Biochemist: A lone tryptophan sits among the many acidic residues of this site on an ImmA/IrrE family metallo-endopeptidase, the target of a 68-residue minibinder.

The target sequence is: MQIEILGTEYSIERKKISDDILLENKDGYCDSTTKSIVTCMLKPEYGSSVDVEPEEKRILRHEIIHGFLYESGLDANSNWGTDEELVDWIALQFPKMLKAFQKANCI

The starting binder is: VLLNTDPAVIDYLWRRIRHSERYRRRARGAEGNRLRLPVNIDGRYYYLYFERDPETGEFRPVAYREIQ

Structural biologist: All the structures and binding effects here are inferred by computation, and none is measured. The starting binder, our initial working design, has no reliably predicted position on the target.

Biochemist: What does R22Q do in the binder's second helix?

Structural biologist: With the docking uncertain, Arg22 has no partner I can name. Predicted binding is weaker with the neutral glutamine, and the placement remains unresolved, so the arginine stays.

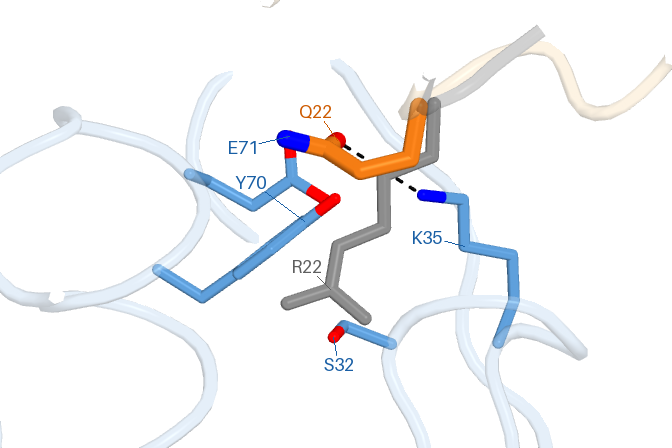
R22Q near target Ser32, Lys35, Tyr70 and Glu71, with the old binder laid onto the new pose; in close-ups, old side chains are gray, new ones orange and target residues blue. In every panel, a dashed line is a polar contact in that particular model; only those that persist from model to model count as bonds in the text.

Biochemist: How about R16Q+E21I+R25Q?

Structural biologist: Binder Arg16 lies in the first helix, Glu21 and Arg25 in the second, all without known contacts. This design is a poorer predicted binder and is dropped. Three charged side chains become neutral, but no dependable model shows which matters.

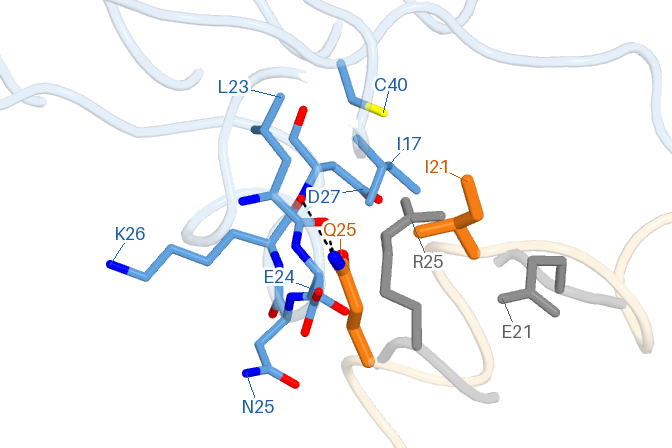
R25Q and E21I, with target Ile17, Leu23, Glu24 and Asp27.

Biochemist: And G29N, which adds a side chain to the second helix?

Structural biologist: Binder Gly29 has no established contact. Predicted binding is about the same, and the docking is no clearer, so we keep the glycine.

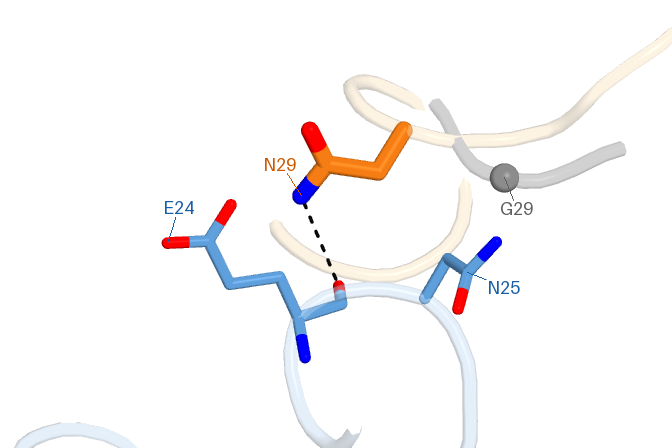
G29N, with target Glu24 and Asn25.

Biochemist: R22K keeps the positive charge. How does it fare?

Structural biologist: The partners of binder Arg22 are still unknown. The result is a predicted loss, again without a trustworthy placement, and arginine is retained. Since both lysine and glutamine fall short, its forked guanidinium group may offer something beyond charge.

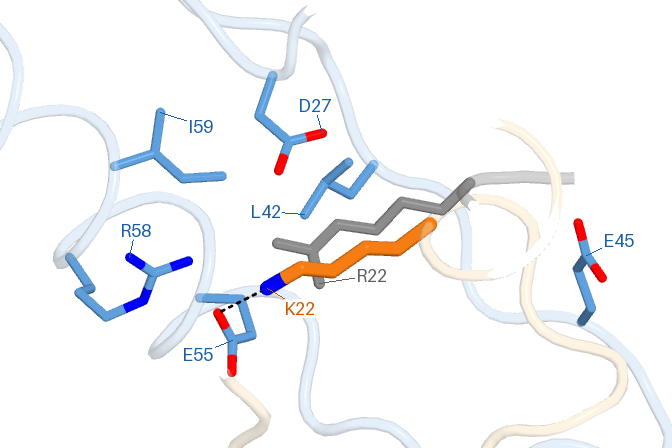
R22K, with target Asp27, Leu42, Glu45 and Glu55.

Biochemist: What about I41Y+Y45Q+Y47F in the binder's sheet?

Structural biologist: Ile41 is on the first strand and both tyrosines are on the second, with no contacts I can assign. The combination is predicted to destabilize the complex and is set aside. It removes a ring at 45 and a hydroxyl at 47 and adds bulk at 41, but these effects cannot be separated.

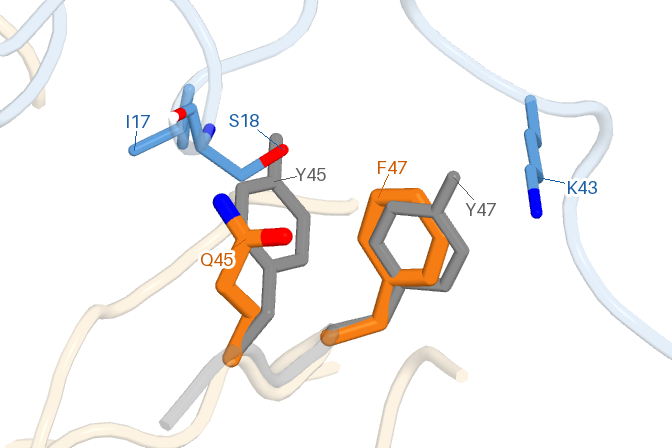
Y47F and Y45Q near target Ile17, Ser18 and Lys43, with the old binder laid onto the new pose.

Biochemist: What happens with R16N+P38Q+Y49R?

Structural biologist: Binder Arg16 in the first helix, Pro38 in the first strand and Tyr49 in the second strand all lack defined partners. The predicted effect is negative, so none of these changes carries forward. The binder still has no settled position that could explain why.

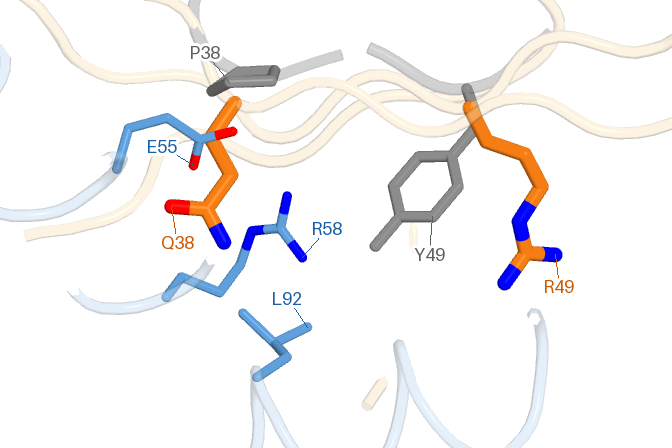
P38Q and Y49R near target Glu55, Arg58 and Leu92, with the old binder laid onto the new pose.

Biochemist: And Y49K alone?

Structural biologist: I cannot place binder Tyr49 against any target residue. Exchanging its ring for a flexible, positive chain leaves predicted binding essentially unchanged and the docking uncertain. Tyrosine remains.

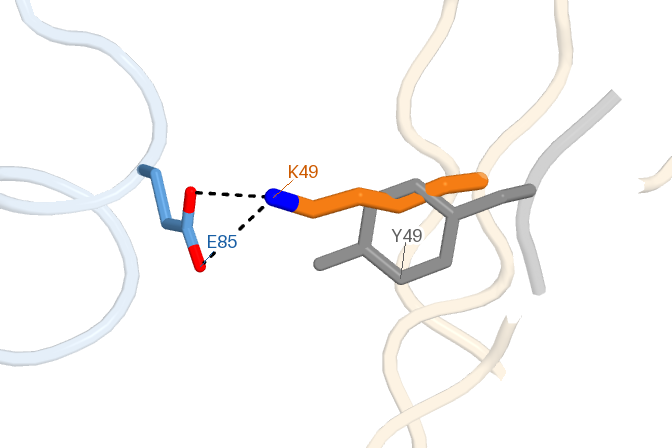
Y49K, with target Glu85.

Biochemist: What comes of S20R+R25K+R65H?

Structural biologist: These are the binder's Ser20 in a loop, Arg25 in the second helix and Arg65 in the third strand, none with a reliable contact. Predicted binding is weaker, and the set is discarded. Positive charge is rearranged, but the model is too uncertain to suggest a cause.

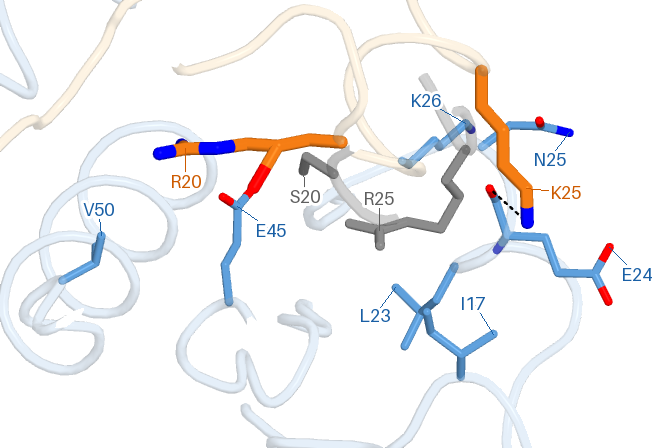
R25K and S20R, with target Leu23, Glu24, Lys26 and Glu45.

Biochemist: What if that third-strand position changes by itself, as R65M?

Structural biologist: Binder Arg65 has no identifiable partner so far. The predicted effect is roughly neutral, so the working design is still the starting sequence. With neither version convincingly docked, this says little about the position's role in a formed interface.

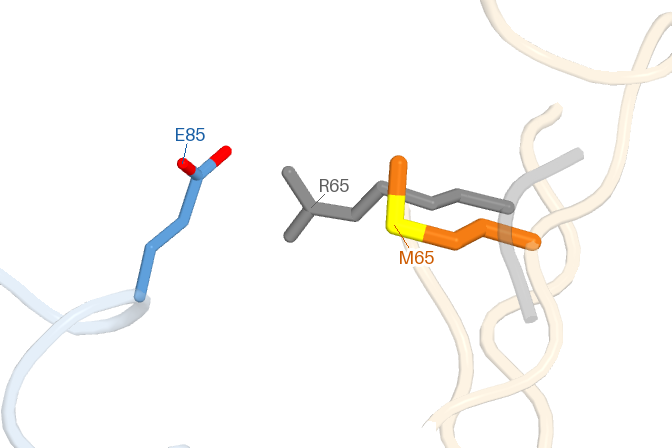
R65M, with target Glu85.

Biochemist: What does P38F do in the first strand?

Structural biologist: Binder Pro38 has no known contact. Replacing it brings a large predicted gain, and this becomes the working design. The binder now docks in a well-defined way, with Phe38 resting against target Arg58 and Asp88. A flat ring can cover the nonpolar parts of such charged side chains. Removing proline also restores a backbone NH, which may steady the strand, so both packing and folding could contribute.

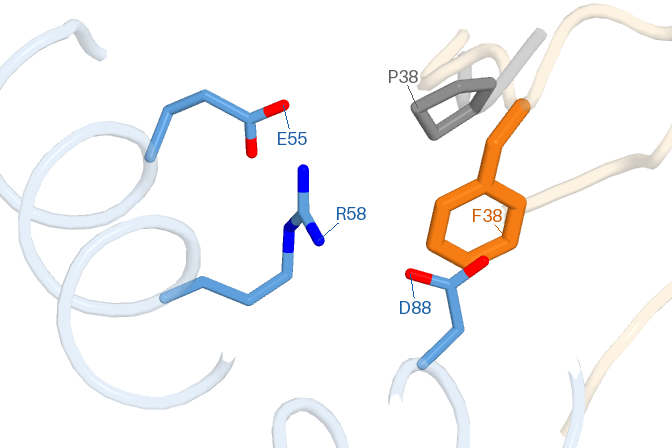
P38F, with target Glu55, Arg58 and Asp88.

Biochemist: From there, what about F38Y+Y45W+Q68K?

Structural biologist: Binder Phe38 has the contacts just described. Tyr45 hydrogen-bonds to target Glu55 and lies against Glu55, Arg58 and Leu92, while the terminal Gln68 makes a backbone hydrogen bond to target Trp89. Together the changes are predicted to destabilize the complex severely, and they are not kept. The defined docking disappears. Enlarging both rings may crowd the area around target Arg58, although no single change can be blamed.

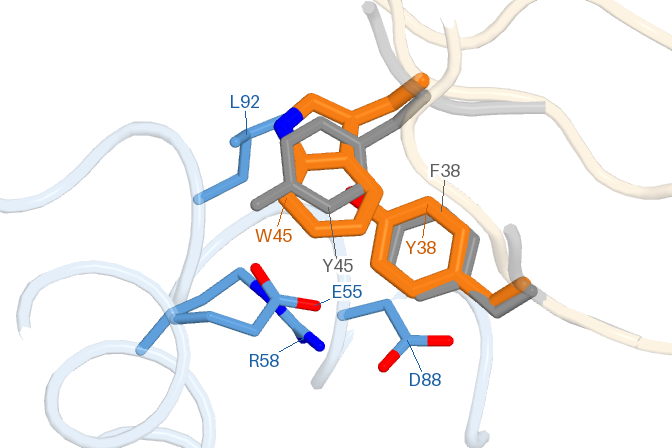
F38Y and Y45W near target Glu55, Arg58, Asp88 and Leu92, with the variant laid onto the earlier design's pose.

Biochemist: How does V62T+I67L+Q68V compare?

Structural biologist: Binder Val62, on the third strand, makes no lasting contact. In the tail, Ile67 only grazes target Glu85, Trp89 and Leu92, and Gln68 has its backbone bond to Trp89. This is a better predicted binder and becomes the working design.

Leu67 now nestles against target Asp88 and Trp89. Val68 preserves the backbone bond, and Thr62 has no consistent partner. Leucine branches farther from the backbone than isoleucine and may fit the tryptophan's broad face better, but the gain belongs to the three changes as a group.

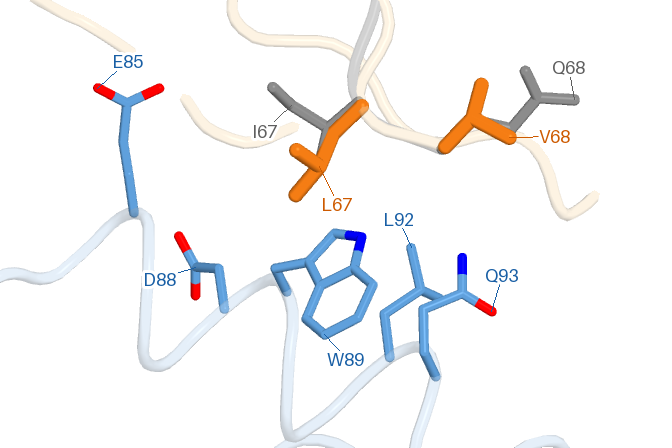
I67L and Q68V, with target Glu85, Asp88, Trp89 and Leu92.

Biochemist: Back in the second helix, what does R26L do?

Structural biologist: Binder Arg26 leans on target Asn25 and hydrogen-bonds to its backbone. Predicted binding is stronger with leucine, which joins the working design. Leu26 sits against target Lys26 and Asp27. Next door, binder Arg25 gains a salt bridge to target Asp27 and hydrogen bonds to the backbone of target Leu23 and Lys26. A shorter, uncharged side chain probably suits the spot beside that lysine and lets the neighboring arginine engage the loop.

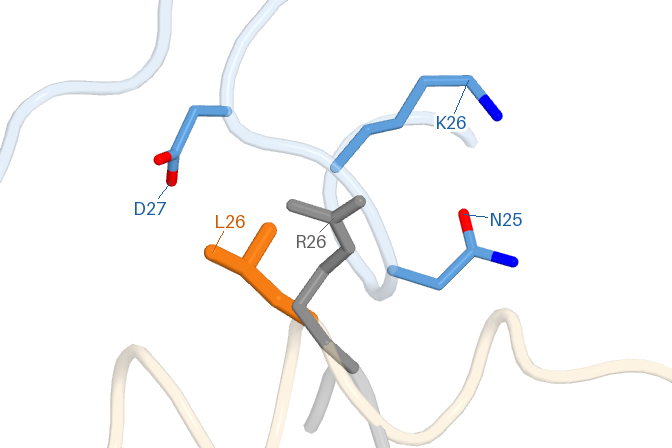
R26L, with target Asn25, Lys26 and Asp27.

Biochemist: And R36N, on the first strand?

Structural biologist: Binder Arg36 merely brushes target Glu84 and Glu85. The change produces a large predicted loss, so arginine stays. Asn36 holds no steady contact, although binder Tyr49 picks up a hydrogen bond to target Glu85. The contacts don't explain a loss this size. Arginine may supply longer-range attraction to the acidic patch, or support the binder's own structure.

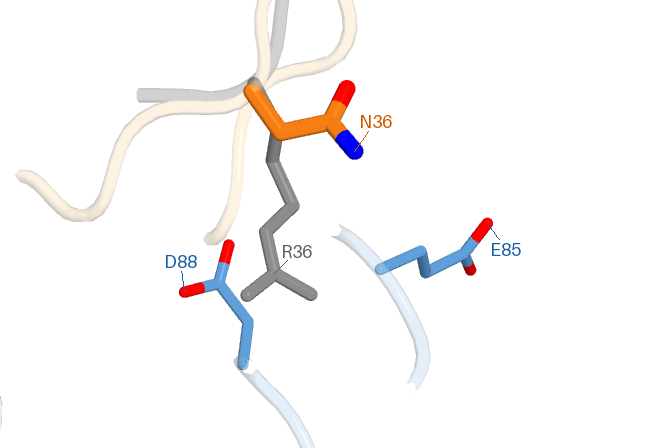
R36N near target Glu85 and Asp88, with the old binder laid onto the new pose.

Biochemist: What is the effect of Y45K?

Structural biologist: In the working design, binder Tyr45 hydrogen-bonds to target Glu55 and Arg58 and presses against both, as well as Leu92. Lysine makes a far poorer predicted binder and is not adopted. The binder can no longer be placed reliably. Lysine could in principle pair with Glu55, but it lacks the ring and hydroxyl and would bring positive charge near Arg58. Tyrosine seems to suit this mix of charged and greasy neighbors, consistent with the losses in the combinations containing glutamine or tryptophan here.

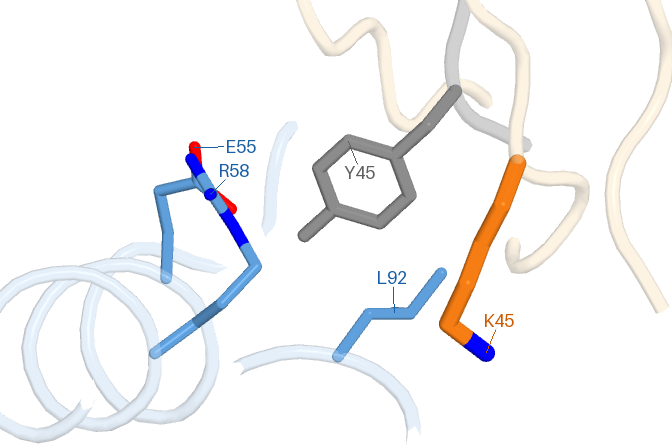
Y45K, with target Glu55, Arg58 and Leu92.

Biochemist: What about R22Y+R25H+R28Y, all in the second helix?

Structural biologist: Binder Arg22 forms salt bridges with target Asp27 and Glu55, lies against Leu42 and Glu55, and has a backbone hydrogen bond to Glu45, though the like-charged Arg58 is close. Binder Arg25 rests on target Ile17 and Glu24, besides its bonds to Asp27 and the loop backbone. Binder Arg28 only skims target Glu24 and Asn25. Predicted binding is much weaker, and the working design stands.

Tyr22 is left with a hydrogen bond to target Asp27. His25 keeps the packing and the bonds to the target's backbone but loses the salt bridge, and Tyr28 finds no stable partner. Elsewhere, binder Leu26 trades target Asp27 for Asn25, binder Asn40 leaves target Val50, and binder Tyr45 loses its hydrogen bond to target Arg58. The missing salt bridges probably loosen the wider interface, though this design cannot apportion the loss.

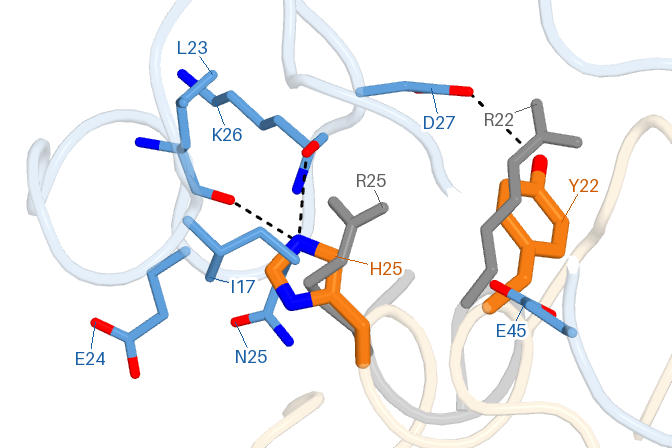
R25H and R22Y, with target Ile17, Leu23, Glu24, Asp27 and Glu45.

Biochemist: Which design comes out best overall?

Structural biologist: The one carrying R26L+P38F+V62T+I67L+Q68V. It is a far better predicted binder than the start, with a confidently modelled interface.

Its sequence is: VLLNTDPAVIDYLWRRIRHSERYRRLARGAEGNRLRLFVNIDGRYYYLYFERDPETGEFRPTAYRELV

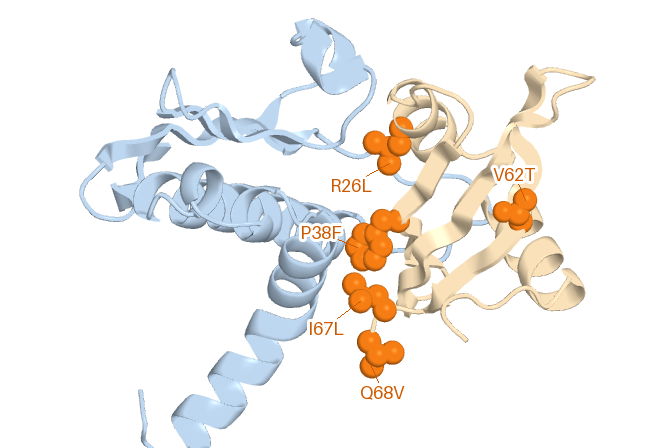
The whole final complex, with the target pale blue, the binder pale orange and the side chains that differ from the start as orange spheres.

Biochemist: So what does this target want from a binder?

Structural biologist: The predictions favor aromatic residues on the binder's sheet: Phe38 against target Arg58 and Asp88, and Tyr45 spanning Glu55, Arg58 and Leu92. On the helix, they favor arginines at 22 and 25 to pair with target Asp27, with Arg22 also reaching Glu55, and a compact nonpolar leucine at 26. In the tail, Leu67 covers target Trp89, while position 68 bonds to it through the backbone.

Polar contacts complete the modelled interface, though their individual worth is unsettled. Binder Ser20 and the backbone of Glu21 bond to target Glu45, binder Asn40 to target Glu55, binder Asp42 to target Ser49, and binder Tyr47 to target Asp88. Binder Arg65 pairs with target Glu85.

The predictions argue against proline at binder position 38, lysine at 45, enlarging both of those rings together, and stripping the helix of its arginines. They also favor keeping Arg36 despite its faint contacts. Although the site is acidic, the preference is for positive charge in particular places, with rings and leucines beside the target's own basic and nonpolar residues.